The target is DNA topoisomerase (ATP-hydrolyzing).

Target sequence: MIQLFVAHRHEVLIRKTKYELQQAEKRAHILEGLIIALNNLDAVIELIRGSRTPEDARNGLINNFNLSEIQAKAILDLRLQKLTGLEMDKN

Starting minibinder sequence: SDAIVDFLAALAAAALQMLLAILDDGGDPDEDLYSAAEKLIEFPAEESEDHEFNREYRELAKQLQDAAKKNDSEAAKKILKQLIEIIDEFLEDE

This is the structural model for those sequences.
């Protein structure tokens, strides 16, 4: 059994340059997924509408558009975030 | 339909918020980020029937393109905040 040292994975000595690069790469990866959705908008909307469950929609996005799980999750969370964001519009 | 326009607006807002976060962290936006911004300009304005929103969105998106050409991160951040705000107002009125 591989023990994941969760405390060591979460306890990052922040080396400003490396940490900033990793965060930028993660955001860029998600943004690439959003761009793919925008470039295939009609197909993405049709897939989401035709899916029986959020899991089916996520798997469909991954398989049909070569998205990562993180990217597919970000796209699907948009609907929930905007609905929740209207209720959580605090700033 | 209205639901499609709302999804497009939400998708654009999420992408703009991510781009803004990259710029706020002092990131150096590359061609892919500004290409994403160009793509975002097209979608809500083409699908919405709210002509005032469409005009306002297109004006700000053009300013964002100009800021991107100049590699002007501070102008880009200001414009991104304005774009996000008008999208949020558009979604609240729905």
């Amino acid at each position: 059994m591989i023990q994941l040292f969760v405390a060591h994975r979460h306890e990052v000595l922040i080396r400003k340059t490396k940490y900033e690069l990793q965060q930028a790469e993660k955001r860029a990866h998600i943004l690439e997924g959003l761009i793919i959705a925008l470039n295939n908008l009609d197909a993405v909307i049709e897939l989401i509408r035709g899916s029986r469950t959020p899991e089916d929609a996520r798997n469909g996005l991954i398989n049909n558009f070569n998205l990562s799980e993180i990217q597919a999750k970000a796209i699907l969370d948009l609907r929930l975030q905007k609905l929740t964001g209207l209720e959580m519009d605090k700033n | 339909s209205d639901a499609i326009v709302d999804f497009l607006a939400a998708l654009a807002a999420a992408a703009l918020q991510m781009l803004l976060a990259i710029l706020d962290d002092g990131g150096d936006p590359d061609e892919d980020l500004y290409s994403a911004a160009e793509k975002l300009i097209e979608f809500p304005a083409e699908e919405s029937e709210d002509h005032e929103f469409n005009r306002e969105y297109r004006e700000l998106a053009k300013q964002l393109q100009d800021a991107a050409k100049k590699n002007d991160s501070e102008a880009a951040k200001k414009i991104l905040k304005q774009l996000i705000e008008i999208i949020d107002e558009f979604l609240e009125d729905e």

None of these binders was made or tested in a lab; all structures and binding effects are predictions.

## Round 1: L8F, L11I, D25Q

With L8F, L11I and D25Q, all in the binder's first helix, predicted affinity was essentially unchanged. Originally, Leu8 rested against target Leu41, Leu11 sat among target Leu34, Ala37, Leu38 and Leu78, and Asp25 formed a salt bridge with target Arg27. The variant could not be placed reliably on the target, so its contacts are unknown. The starting design remained the template, the best design so far and the basis for the next round.

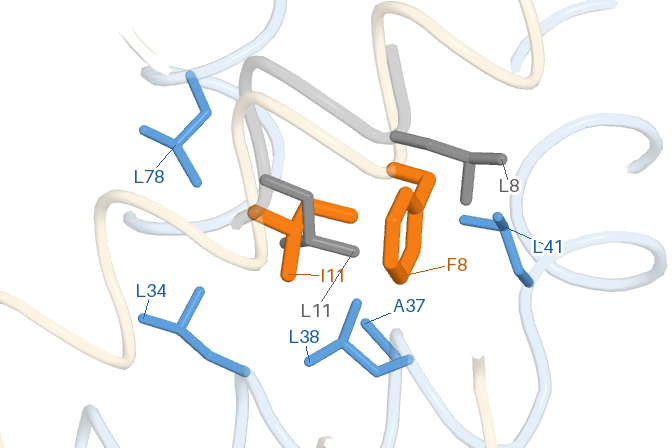
Binder substitutions L11I and L8F, with old side chains in gray, new ones in orange, and target Leu34, Ala37, Leu38, Leu41 and Leu78 in blue. Throughout, dashed lines are the polar contacts of just the one model drawn; a bond that most other predictions lack is treated as absent in the text.

## Round 2: L11I, D25K, D88N

Combining L11I and D25K with D88N in helix 4 lowered predicted affinity. Lysine put a positive charge where Asp25 had paired with target Arg27, plausibly trading attraction for repulsion, while binder Asp88 had no steady contact to lose. No dependable binding geometry emerged, however, and the reshaped side chain at position 11 may also have mattered.

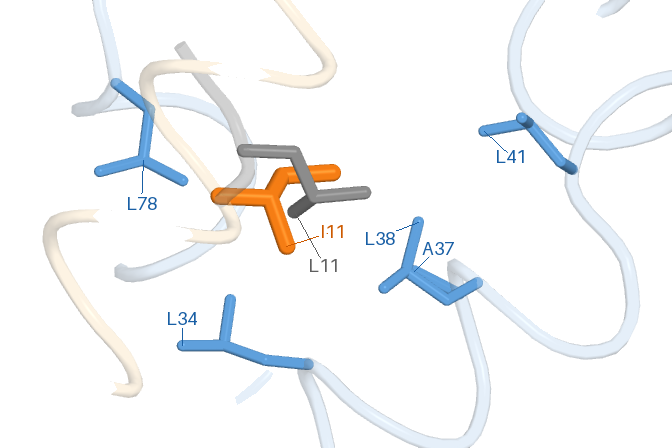
L11I shown with target Leu34, Ala37, Leu38, Leu41 and Leu78.

## Round 3: L8A

On its own, L8A increased predicted affinity and entered the template. Leu8 had pressed against target Leu41, whereas alanine only grazed target Leu38 and Leu41. Binder Ile4 also lost contact with target Arg49, and binder Leu11 with target Leu34. These losses do not explain the gain, though a small, helix-friendly residue may have let helix 1 settle more comfortably.

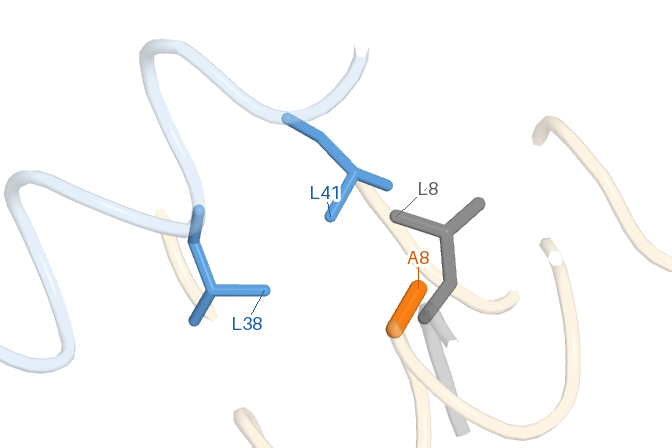
L8A beside target Leu38 and Leu41.

## Round 4: M18L, I22D, A36N

The design with M18L, I22D and A36N ranked better, and all three were carried forward. Toward the end of helix 1, Ile22 had lain against target Arg27 and Ala28; aspartate instead made a salt bridge with that arginine. Leu18 kept methionine's hydrophobic contacts with target Ile30 and Leu31, though here not with Arg27. In helix 2, Asn36 met target Ile35 as alanine had. The new charge pair is an appealing explanation, but it was not tested alone.

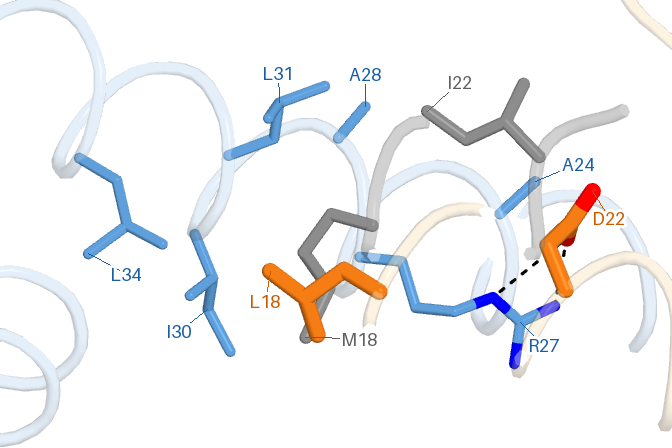
M18L and I22D with target Arg27, Ala28, Ile30 and Leu31.

## Round 5: F7N, A14K, A21G

Predicted affinity fell sharply with F7N, A14K and A21G in helix 1. Phe7 had covered a hydrophobic patch of target Leu41, Ile45, Ile48 and Leu78. Asparagine touched target Ile45 and Leu80 and hydrogen-bonded to the Gln81 backbone, probably a poor trade for an aromatic ring, and binder Ile4 lost its hold on target Ile45.

Lys14 brought a charge beside target Leu34 and Leu78, where alanine had met only the latter. Gly21 skimmed target Arg27 as alanine had, but glycine tends to destabilize helices.

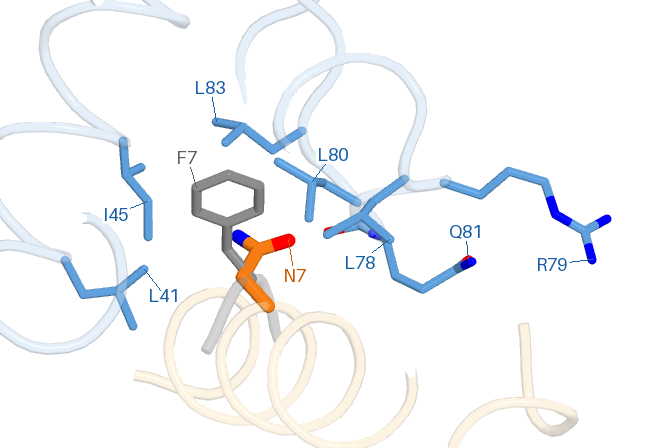
F7N amid target Leu41, Ile45, Leu78, Leu80 and Gln81.

## Round 6: D6E, A14V

Together, D6E and A14V were expected to hurt binding. Valine added target Leu34 to alanine's contact with target Leu78. Meanwhile, Glu6 lost the contact that Asp6 had made with target Lys82, and binder Asn36 parted from target Ile35. Those losses could have contributed, as could valine's branched shape, which suits a helix less well than alanine does.

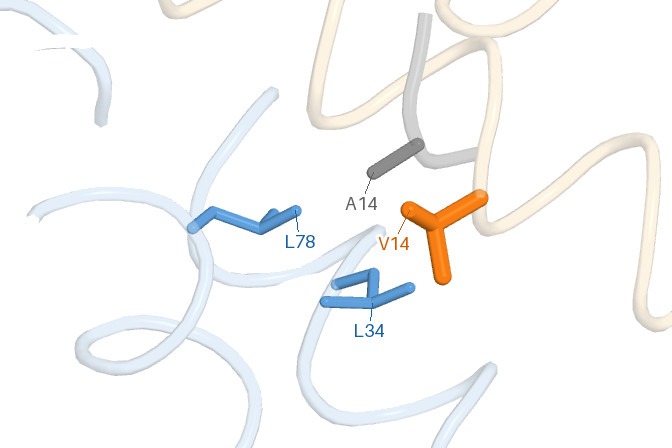
A14V next to target Leu34 and Leu78.

## Round 7: D2R, A12I

Predicted affinity was higher with D2R and A12I, and both joined the template. Ala12, in the middle of helix 1, had scarcely reached target Leu38, while the longer isoleucine packed against it. Position 2 made no lasting target contact before or after. Better hydrophobic packing seems the likelier cause, although the charge reversal may have contributed.

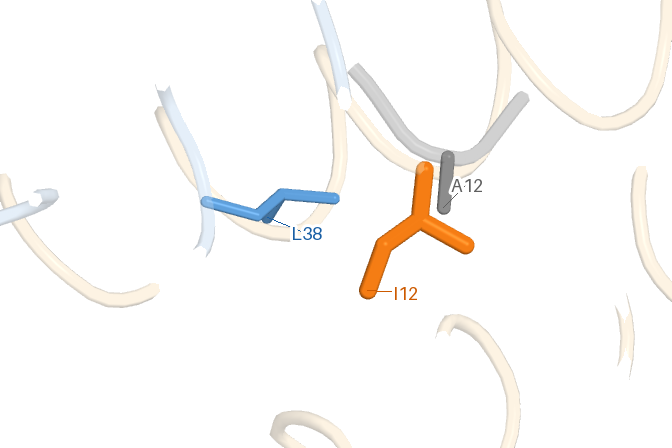
A12I alongside target Leu38.

## Round 8: I12W, A14Y, A15W

The variant carrying I12W, A14Y and A15W ranked far worse. In the template, Ile12 leaned on target Leu38, Ala14 lightly brushed target Leu34 and Leu78, and Ala15 just reached target Leu31 and Leu34. The variant had no trustworthy placement. Three large aromatic side chains may simply have been too much for the space between the helices.

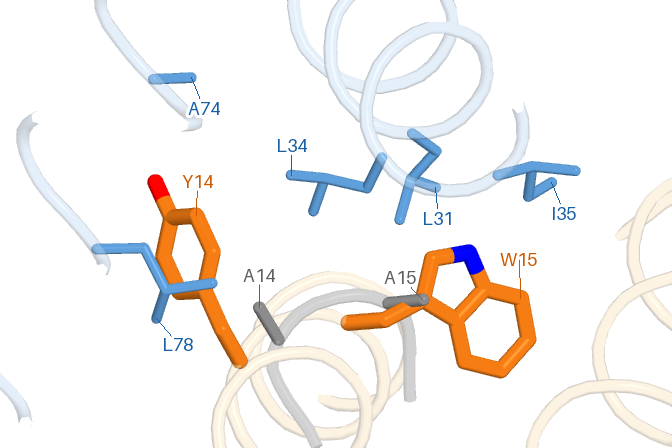
A14Y and A15W with target Leu31, Leu34, Ile35, Ala74 and Leu78.

## Round 9: I12E, L40A

A large decrease in predicted affinity followed I12E and L40A. Glutamate kept only a glancing contact with target Leu38, replacing isoleucine's packing with a charge beside a greasy surface. In helix 2, Ala40 touched target Ile35 and Leu38 lightly, much as leucine had, though the smaller residue might have loosened the binder's own core. Farther away, binder Leu18 lost a contact with target Arg27 that was present in the current template.

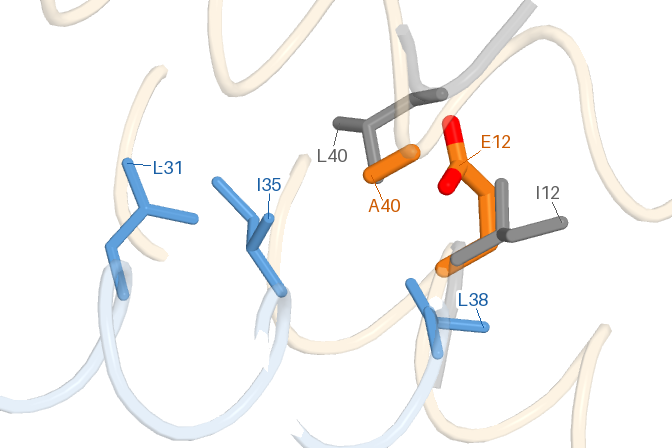
L40A and I12E near target Leu31, Ile35 and Leu38.

## Round 10: A10L, A14I

With A10L and A14I, predicted affinity was lower. Both turned faint helix 1 contacts into fuller ones: Leu10 with target Leu78, and Ile14 with target Leu34 and Leu78. The contacts therefore do not account for the result. As in round 6, a branched residue at position 14 may have fitted less well than alanine despite touching more of the target.

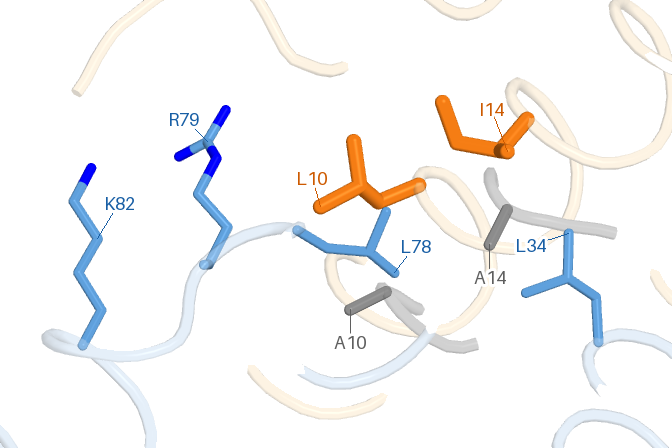
A14I and A10L with target Leu34, Leu78, Arg79 and Lys82.

## Round 11: L18A, D25E

The pair L18A and D25E was expected to hurt binding badly. Leu18 had nestled against target Arg27, Ile30 and Leu31, but alanine retained only a trace of contact with the arginine. Glu25 preserved aspartate's salt bridge to target Arg27. Since the charge pair survived, the missing hydrophobic bulk at position 18 is the more probable cause.

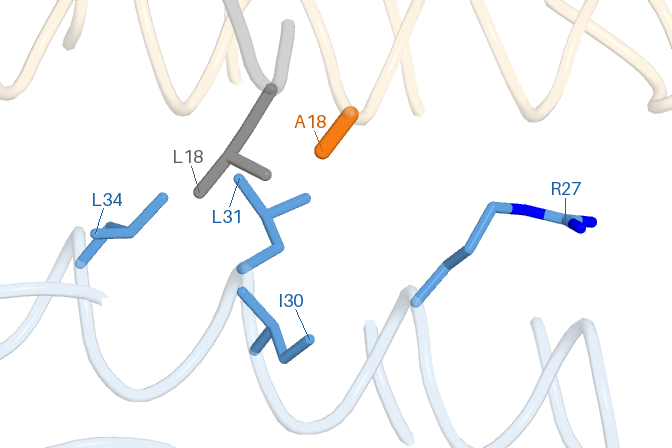
L18A facing target Arg27, Ile30, Leu31 and Leu34.

## Round 12: A8Y, A14I, D25E

Introducing A8Y, A14I and D25E made predicted affinity much lower. In the template, Ala8 now sat snugly against target Leu41, Ala14 grazed target Leu34 and Leu78, and Asp25 paired with target Arg27. The variant's binding arrangement was uncertain. Crowding by tyrosine would fit the benefit of shrinking position 8 in round 3, but both other substitutions had also appeared in designs that ranked worse.

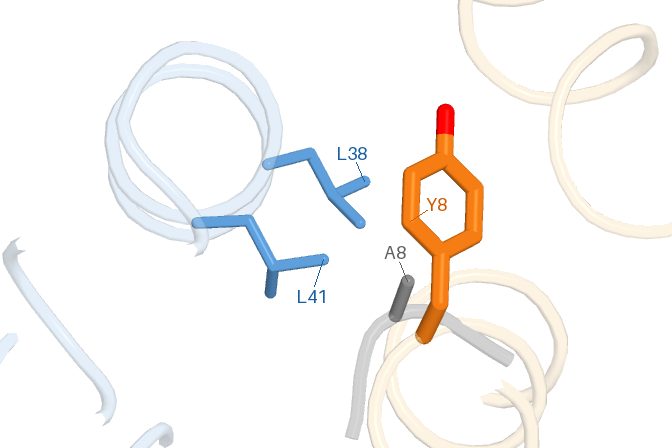
A8Y shown with target Leu38 and Leu41.

## Round 13: A15S, L18D, E92R

The combination of A15S, L18D and E92R ranked far worse. No reliable complex was predicted, leaving only the old contacts as a guide. Aspartate put a charge where Leu18 had met target Ile30 and Leu31, and nearby target Arg27 apparently could not compensate. Serine added polarity where Ala15 had bordered target Leu31 and Leu34. Binder Glu92, in helix 4, had not engaged the target consistently.

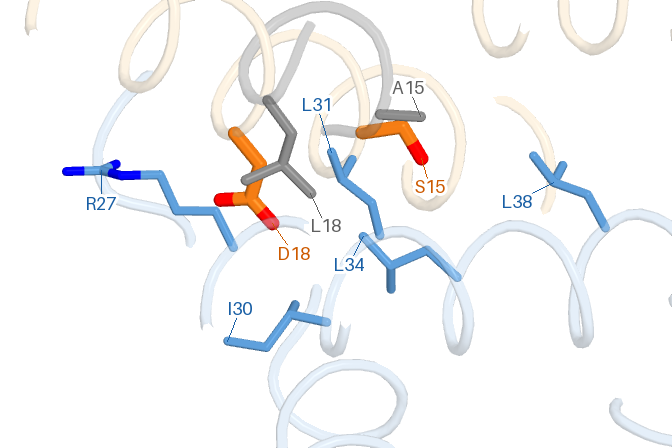
L18D and A15S with target Arg27, Ile30, Leu31, Leu34 and Leu38.

## Round 14: A10W, A14V, F43N

Predicted affinity decreased with A10W, A14V and F43N. Trp10 lay against target Lys82, whereas alanine had brushed target Leu78, and Val14 pressed more fully on target Leu34 and Leu78. In the loop after helix 2, Asn43 gave up phenylalanine's contact with target Leu38. The whole binder also shifted on the target, perhaps to accommodate the added bulk on helix 1.

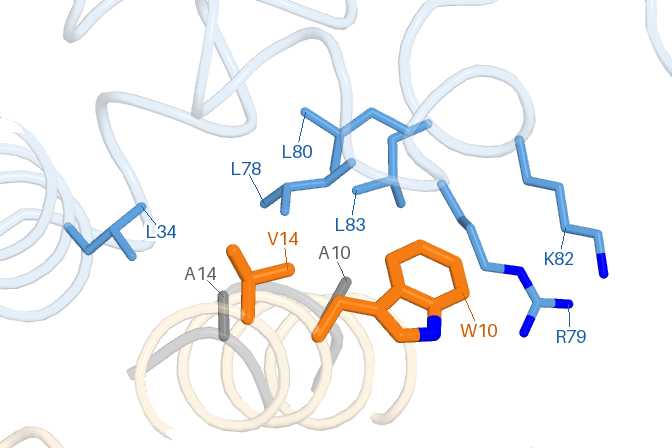
A10W and A14V near target Leu34, Leu78 and Lys82.

## Round 15: I4R, A10R, E94Q

The substitutions I4R, A10R and E94Q raised predicted affinity, giving a new template. Near the start of helix 1, Arg4 kept isoleucine's contacts with target Leu41 and Ile45 and added packing and a salt bridge with target Asp42. Arginine suits such a border because its hydrocarbon stem can lie on hydrophobic residues while its tip reaches an acid.

Arg10 only skimmed target Leu78 and Gln81, and the binder's terminal position 94 still had no steady contact. That points to Arg4, although its effect was not isolated.

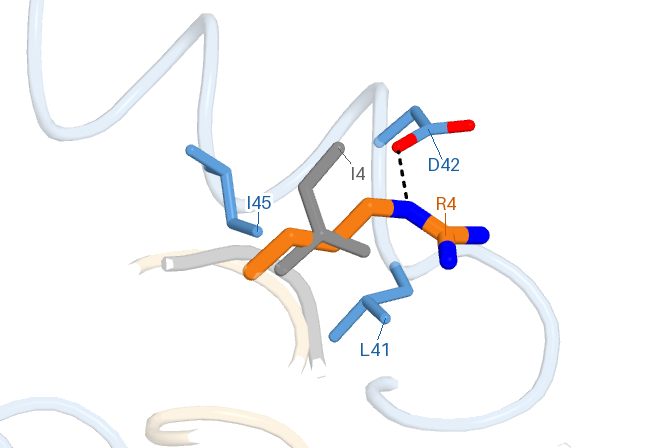
I4R with target Leu41, Asp42 and Ile45.

## Round 16: E46K, E92A

After E46K and E92A, the design ranked about the same, so the template was kept. Neither binder position, 46 in a loop or 92 in helix 4, held a steady target contact before or after. Binder Phe7 picked up a contact with target Val44, with no evident benefit.

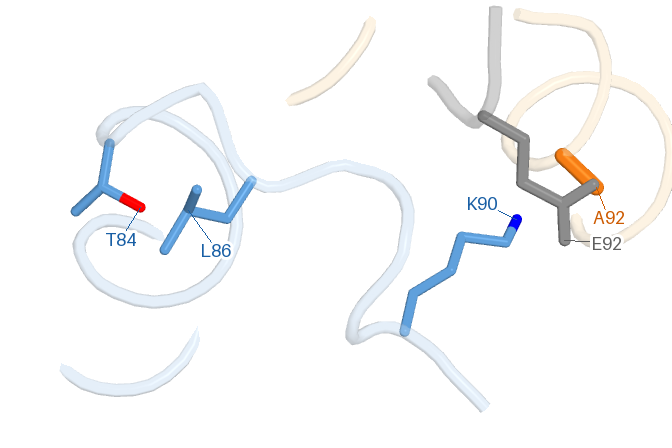
E92A shown with target Thr84, Leu86 and Lys90.

## Round 17: R4N, A8D

Predicted affinity dropped steeply with R4N and A8D. The variant could not be positioned with any certainty, but the template suggests reasons. Asparagine lacks the reach and charge that let Arg4 pair with target Asp42. Aspartate put a negative charge where Ala8 had met hydrophobic target Leu41, not far from that same acid.

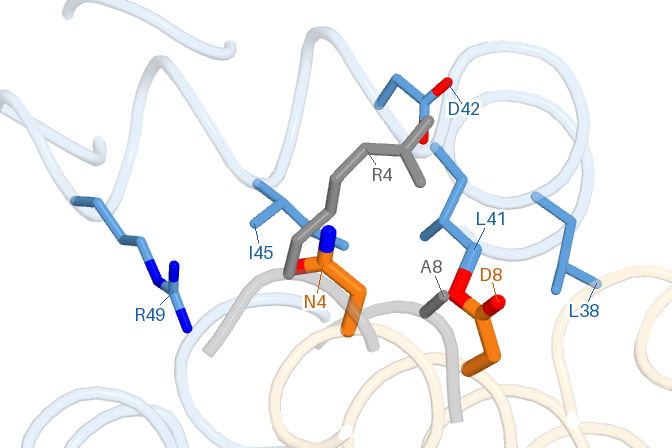
R4N and A8D with target Leu38, Leu41, Asp42, Ile45 and Arg49.

## The final design

The best design came from round 15 and ranked far better than the start, with a confidently predicted interface. It carried D2R, I4R, L8A, A10R, A12I, M18L, I22D, A36N and E94Q.

Final sequence: SRARVDFAARLIAAALQLLLADLDDGGDPDEDLYSNAEKLIEFPAEESEDHEFNREYRELAKQLQDAAKKNDSEAAKKILKQLIEIIDEFLEDQ

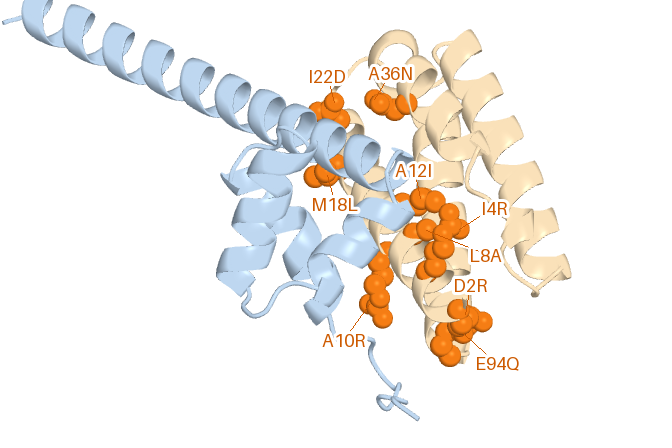
The final complex, with the target in pale blue, the binder in pale orange, and side chains that differ from the start as orange spheres.

## What this target wants from a binder

The predictions favor a helix with a hydrophobic middle and complementary charges at either end. At one end, binder Arg4 paired with target Asp42; at the other, binder Asp22 and Asp25 paired with target Arg27.

Between them, they favor substantial nonpolar side chains: Phe7 against target Leu41 and Ile45, Leu11 against target Ala37, Leu38 and Leu78, Ile12 against target Leu38, and Leu18 against target Arg27, Ile30 and Leu31. Binder Leu19 added contact with target Leu31, and Leu40 in helix 2 covered target Ile35 and Leu38.

Binder positions 8, 14 and 15 appear best as alanine. Only L8A was tried alone, but every design that enlarged position 14 or 15 ranked worse, even when it gained contacts. The predictions argue against adding bulk at these sites, putting acids at positions 8, 12 or 18, or trading Phe7 or Leu18 for something small or polar.